# Reading a minibinder's interface with a CBS-domain protein

The surface this binder covers is mostly helical, a patch of nonpolar side chains mixed with polar and positively charged ones. It belongs to a signal transduction protein with CBS domains from Gammaproteobacteria.

Target sequence: MESIKVADYMHRKIVTLSPKMTLTGALKVLLDNQLTGAPVVDAHGMLAGFISEQDMIKRLLSASYHNSEFSYVSDLMRTEVLTVAPDDSVVEIAQMMAQQKPKIYPVCLDDRVVGIIDRHDIMRAIYNHLSKNHNVI

Starting minibinder, 68 residues: MSPRERRRRQRRLRRQRRELLRRARAARRNGDPARVTALFFALLAVADEAIDDDEVFPEVLAAIEEFL

Predicted structure:
């Protein structure tokens, strides 16, 4: 099967977070954009981590938490983040998702975040591939 | 959606996935690519309905992946 490229289906205008954001500020960004998580990038656009809305909510509700102004994205973000490259195959991402791996992937080129790809994008890519290569009955 | 409604929906989607996959495998064995394609689109529709379900979506996507 010919390769369906990540670059053709990824979103290039992505919402990212900074390691230096407060958790409250980052949560607002996710809520304002109706997102459940986002990549964390440094000042150079390099991937630093990934953080979810639920991770931040759980931290803010923790009995040991004092004040959101003293907790930052860098304190909570996951630093081991599964990523893909623009030239990777969408089929490889579908395989990972089928194995219950992440539902959202940062797309990186030389550790620079260049996009994001999620379940909706994968479904659209597969649908478009079938529509071009088969007679839809 | 209530927990009861969610469980009922999950059972329906899992049943649809199982039946569609069985029929797609049979169509492939019989050398009927048009029917494989039609059943594959049906699997895609089930996956789309399950897209926010973290338990069912991976299961349906695994069925789809078999035919990619």
């Amino acid at each position: 099967m010919e390769s369906i490229k990540v670059a053709d289906y990824m979103h290039r205008k992505i919402v990212t977070l900074s390691p230096k954001m407060t958790l409250t500020g980052a949560l607002k960004v996710l809520l304002d954009n109706q997102l459940t998580g986002a990549p964390v990038v440094d000042a150079h656009g390099m991937l630093a981590g990934f953080i979810s809305e639920q991770d931040m909510i759980k931290r803010l509700l923790s009995a040991s938490y004092h004040n959101s102004e003293f907790s930052y994205v860098s304190d909570l973000m996951r630093t081991e983040v599964l990523t893909v490259a623009p030239d990777d195959s969408v089929v490889e991402i579908a395989q990972m998702m089928a194995q219950q791996k992440p539902k959202i992937y940062p797309v990186c080129l030389d550790d620079r975040v260049v996009g994001i790809i999620d379940r909706h994008d994968i479904m659209r890519a597969i649908y478009n591939h079938l529509s071009k290569n088969h007679n839809v009955i | 959606m209530s927990p009861r409604e969610r469980r009922r929906r999950q059972r329906r989607l899992r049943r649809q996935r199982r039946e569609l996959l069985r029929r797609a495998r049979a169509a492939r064995r019989n050398g009927d690519p048009a029917r494989v394609t039609a059943l594959f689109f049906a699997l895609l529709a089930v996956a789309d309905e399950a897209i926010d379900d973290d338990e069912v979506f991976p299961e349906v996507l695994a069925a789809i992946e078999e035919f990619l």

Every structure and binding effect here is computed rather than measured. Each mutant is built on the running best, initially the starting design, and ranked against it. All replacements are in the binder.

## I51→V

Q: Does the I51→V mutant gain or lose affinity compared with the running best?

A: It loses predicted affinity. In a binder loop, I51 rests against target R119 and H120 and makes a backbone hydrogen bond to R119. Valine, one carbon smaller, yields no reliable model of the complex, perhaps because it fills that space less well.

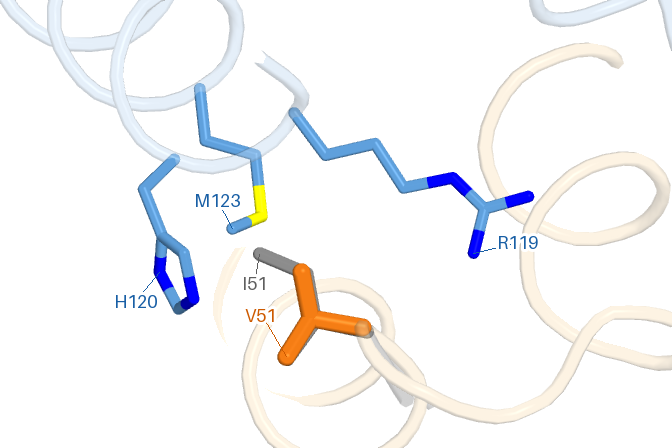
I51→V beside target R119, H120 and M123, with the old side chain gray, the new one orange and target residues blue. These views use one predicted model apiece and draw its polar contacts as dashes; the text goes by what most predictions agree on, which may be fewer bonds.

## I51→R

Q: Does I51→R favor binding or disfavor it?

A: The prediction disfavors it, and the binder's placement becomes uncertain. Arginine would put a positive charge beside target R119, plausibly trading nonpolar contact for repulsion.

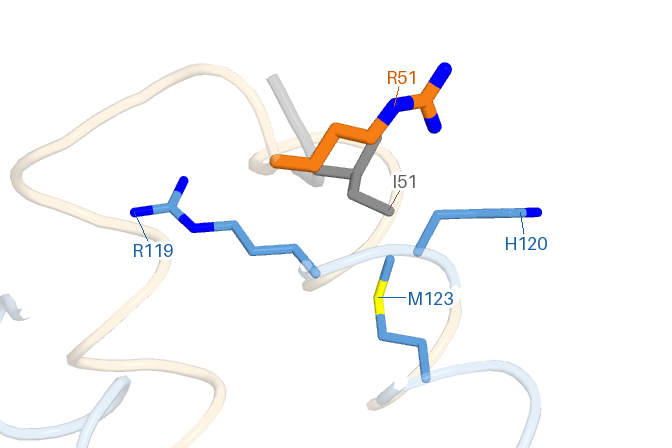
I51→R near target R119, H120 and M123.

## F57→D

Q: Could you tell me whether F57→D improves affinity?

A: No, predicted affinity drops. F57, in the binder's third helix, lies against target R119 and M123. Aspartate could in principle pair with the arginine, but no dependable complex emerges, suggesting that charge cannot substitute for the ring.

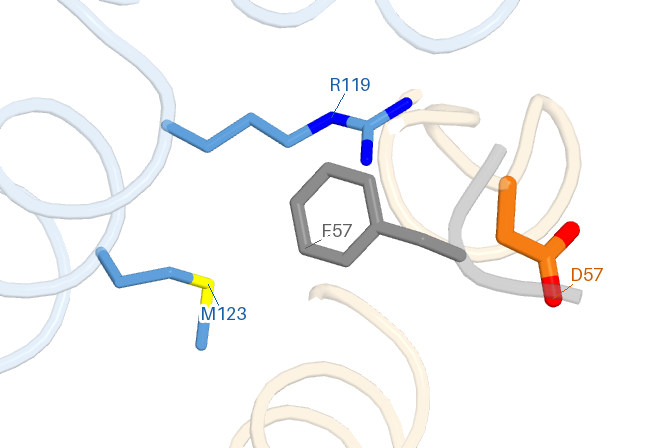
F57→D laid onto the earlier design's pose, with target R119 and M123.

## F57→S

Q: Assuming the F57→S mutant were built, would it beat the running best?

A: Probably not; it is expected to fall short. Its position on the target is unresolved, and serine is probably too small and polar to cover target M123.

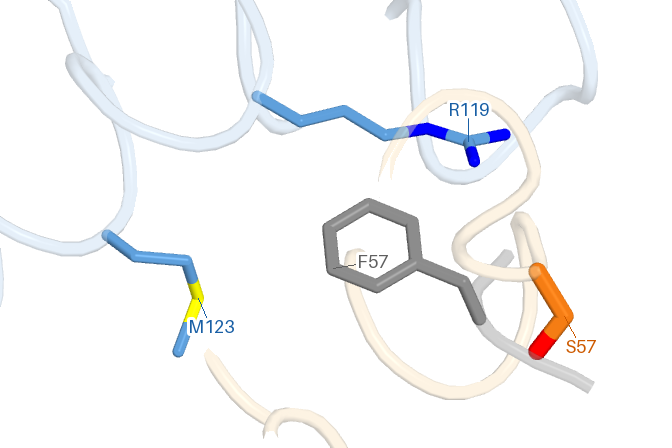
F57→S overlaid on the earlier pose, beside target R119 and M123.

## F57→Y

Q: Suppose F57→Y were present. Would this become a poorer binder?

A: Yes, a poorer one, by prediction. Tyrosine keeps the ring, yet the complex cannot be modelled with confidence. The site may lack room or a partner for the added hydroxyl.

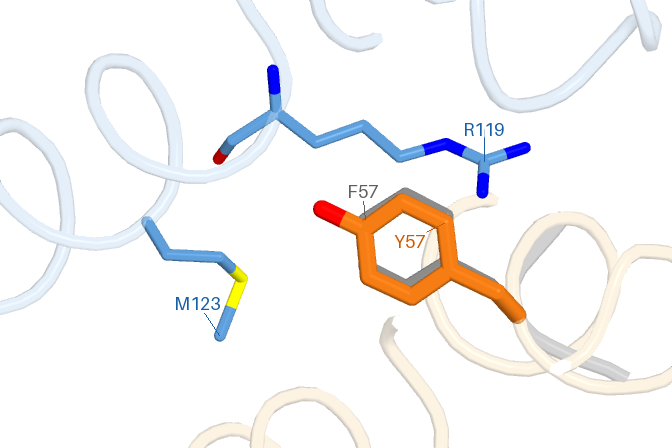
F57→Y superimposed on the earlier pose, near target R119 and M123.

## L68→E

Q: Would L68→E help or hurt the interaction?

A: It is predicted to hurt. L68, the binder's last residue, touches target M1, V91 and I126. Glutamate leaves the docking uncertain, probably because a charge suits these nonpolar neighbors poorly.

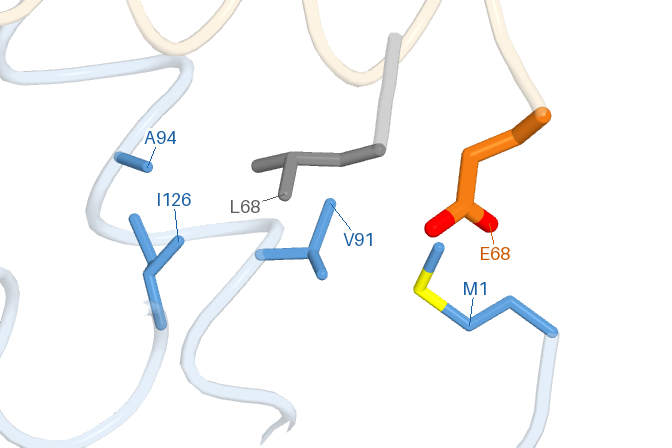
L68→E laid onto the earlier pose, among target M1, V91, A94 and I126.

## D54→W

Q: Does D54→W gain or lose affinity for the target?

A: It loses computed affinity. Binder loop residue D54 forms salt bridges with target K103 and R119. Tryptophan removes the charge and adds bulk, and either could explain why no convincing arrangement appears.

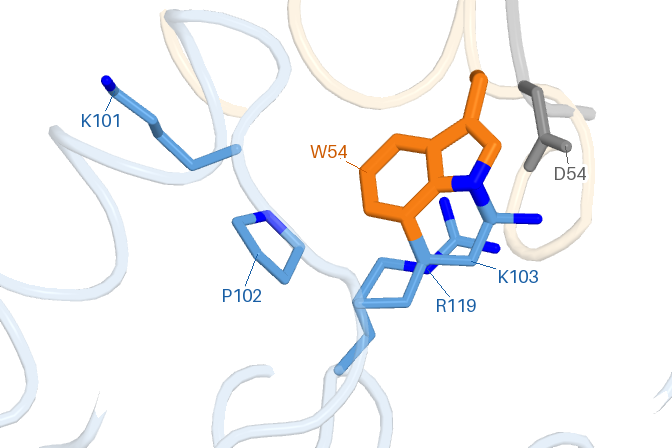
D54→W near target K101, P102, K103 and R119.

## L68→V

Q: Is binding favored or disfavored by L68→V?

A: Disfavored, in the calculation, with no trustworthy placement. Valine is nonpolar but shorter than leucine, so reaching target M1, V91 and I126 may take length as well.

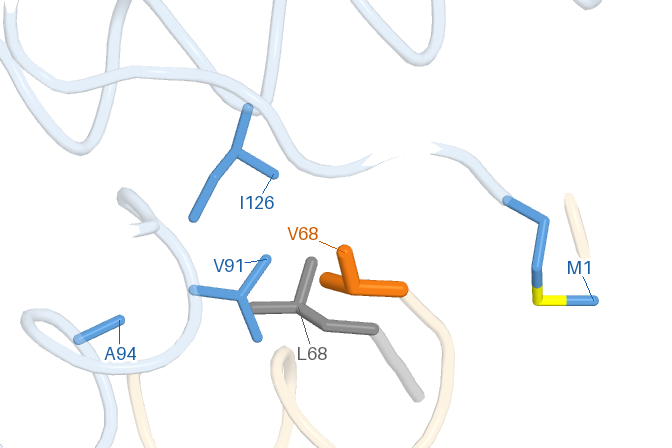
L68→V with target M1, V91, A94 and I126.

## F67→D

Q: Can you say whether F67→D improves affinity?

A: No, modelled affinity drops. F67, in the binder's third helix, has no consistent target contact, and the mutant's binding geometry is unclear, so contacts do not explain the loss. The ring might support the binder's own fold.

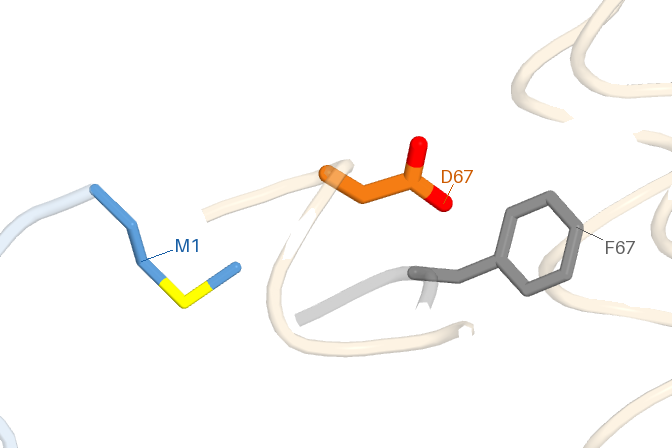
F67→D overlaid on the earlier pose, with target M1.

## F67→P

Q: If the F67→P mutant were built, would it outdo the running best?

A: Probably not; its predicted binding falls short, and no clear bound arrangement emerges. Proline removes the aromatic ring and may also distort the helix end. The starting design remains the running best.

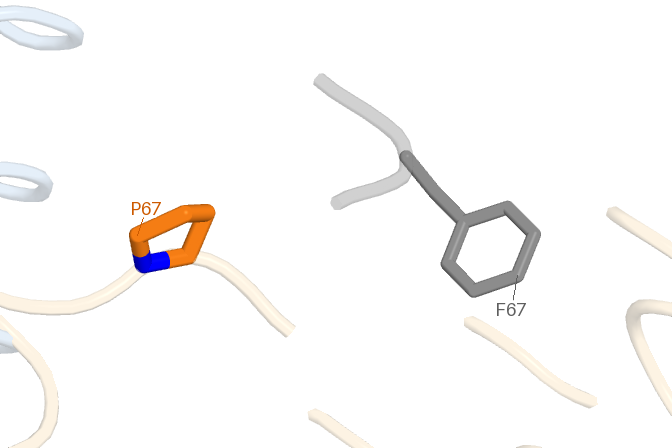
F67→P laid onto the earlier pose, with no target residue close enough to draw.

## F40→L

Q: Suppose the binder carried F40→L. Would it bind more poorly?

A: No, it is predicted to bind better. Position 40, in the binder's second helix, meets target L130 before and after. With the partner unchanged, a reasonable inference is that a smaller, nonaromatic side chain fits it more comfortably. The replacement is carried forward.

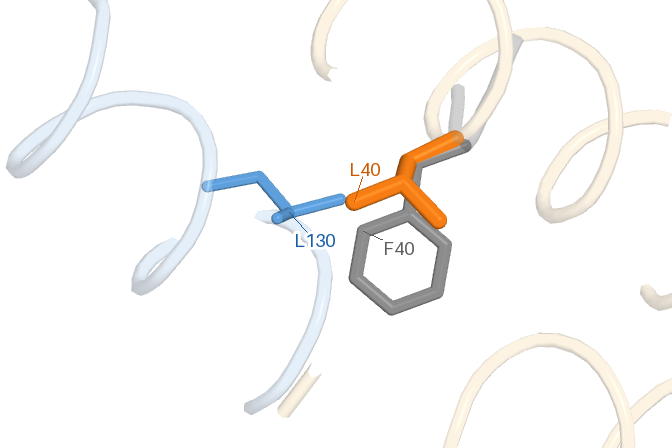
F40→L against target L130.

## D52→Q

Q: Would D52→Q help or hurt binding?

A: Help, and by a large predicted margin. Both side chains only graze target R119 from a binder loop, so contacts do not account for the gain. Removing a charge from this acidic stretch might ease repulsion within the loop. Q52 joins L40 in the running best.

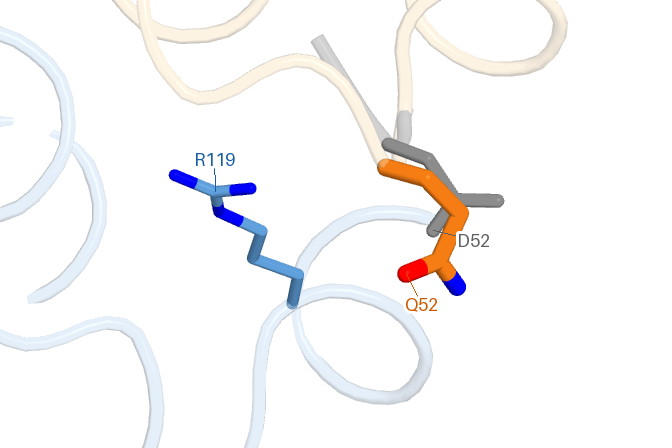
D52→Q near target R119.

## E65→L

Q: Does the E65→L mutant gain or lose affinity against the running best?

A: It gains predicted affinity. E65, in the binder's third helix, touches target Q95 and hydrogen-bonds to it. Leucine gives up that bond, stays against Q95 and also reaches target A94, so the added nonpolar contact seems to outweigh the loss. L65 is kept alongside L40 and Q52.

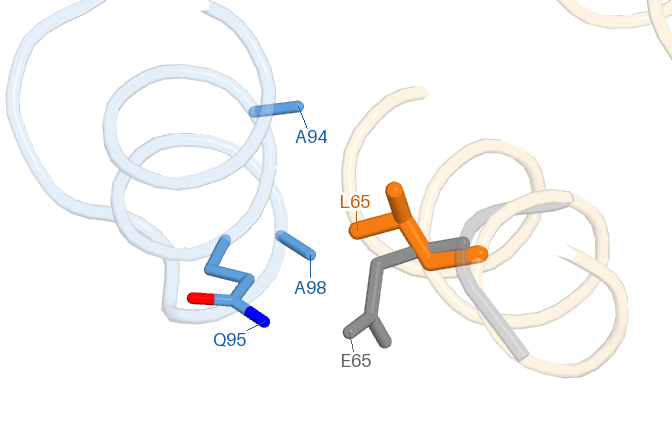
E65→L beside target A94, Q95 and A98.

## L40→Y

Q: Does L40→Y favor or disfavor binding?

A: It strongly disfavors it in the prediction. Tyrosine still touches target L130, and binder L68 now does too, while binder F41 loses contact with target S131. The bulky, polar-tipped ring may shift the surrounding interface. Leucine stays.

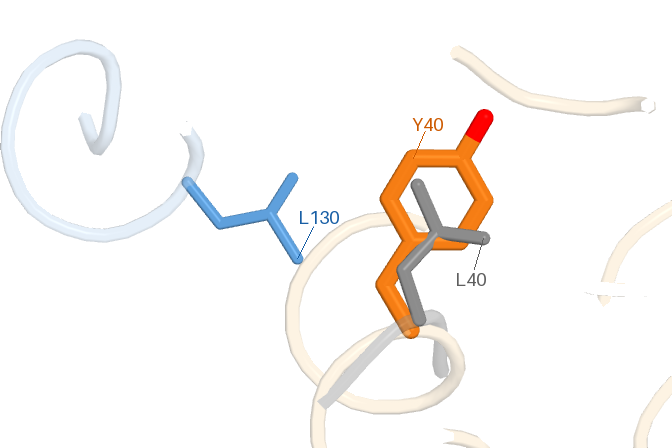
L40→Y against target L130.

## F57→Q

Q: Would you tell me whether F57→Q improves affinity?

A: No, predicted affinity drops sharply, and the binder can no longer be placed reliably. Flexible, polar glutamine presumably cannot reproduce the flat nonpolar face that F57 offers target R119 and M123.

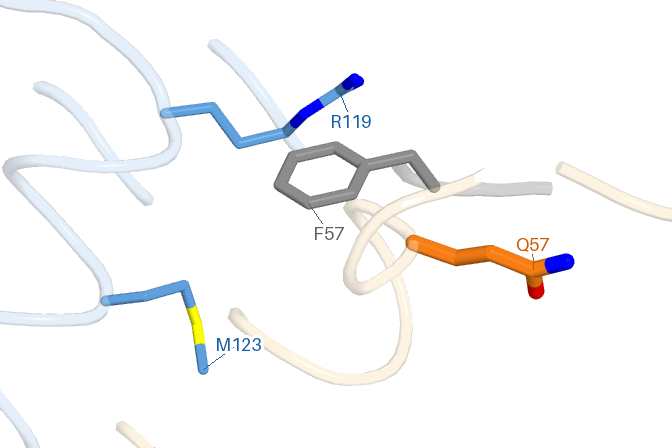
F57→Q near target R119 and M123.

## A42→G

Q: Assuming the A42→G mutant were made, would it beat the running best?

A: Probably not; they are predicted to be about even. Neither residue keeps a contact with the target from this spot in the binder's second helix, which fits the result. Alanine is retained.

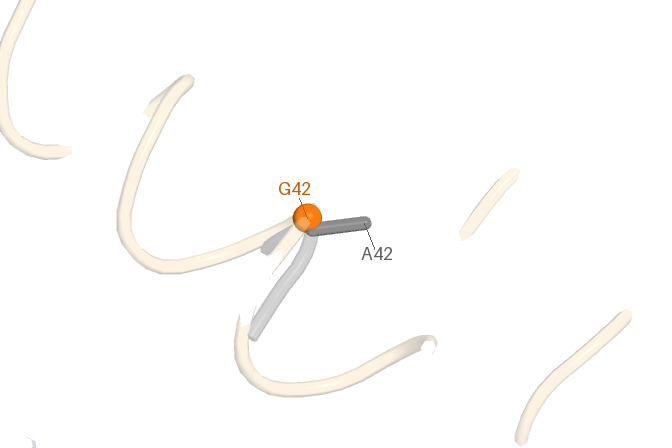
A42→G, with no target residue near enough to show.

## L40→M

Q: Suppose L40→M were present. Would the design become a poorer binder?

A: No, it is expected to be about as good as before. Methionine, also nonpolar and nonaromatic, keeps the contact with target L130. Elsewhere, binder I51 picks up target M123 as binder L44 loses it, and binder I64 reaches target I126. These shifts appear to balance, and the running best is unchanged.

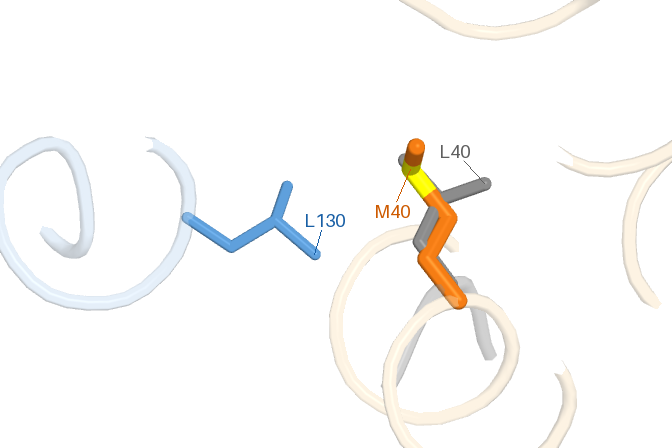
L40→M against target L130.

## F40→L/D52→Q/E65→L

The overall best design carries F40→L/D52→Q/E65→L. Its predicted binding is far better than the starting design's, and its interface is modelled with confidence.

Final sequence: MSPRERRRRQRRLRRQRRELLRRARAARRNGDPARVTALLFALLAVADEAIQDDEVFPEVLAAILEFL

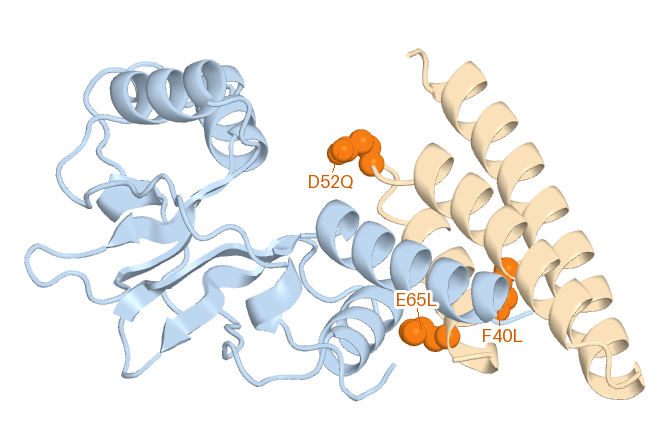
The whole final complex, with the target pale blue, the binder pale orange and the side chains of F40→L/D52→Q/E65→L as orange spheres.

## What this target wants

The predictions favor a largely nonpolar face on two binder helices. On the second helix, L40, F41, L44 and A47 cover target M123, I126, Y127 and L130. On the third, F57 meets target R119 and M123, while P58, L61 and L65 cover the target's surface around A94, Q95 and A98. Binder position 40 does best with leucine or methionine, 65 prefers leucine to glutamate, and 57 prefers phenylalanine to every alternative tried.

Outside the binder's helices, the predictions favor isoleucine at 51, glutamine over aspartate at 52, aspartate at 54 to pair with target K103, and leucine at 68 against target M1 and I126.

They argue against aromatic rings at binder position 40, especially tyrosine, polar groups at 57, and shorter or charged side chains at 51 and 68. They also discourage tryptophan at 54, and aspartate or proline in place of binder F67, even though that residue has no lasting contact with the target.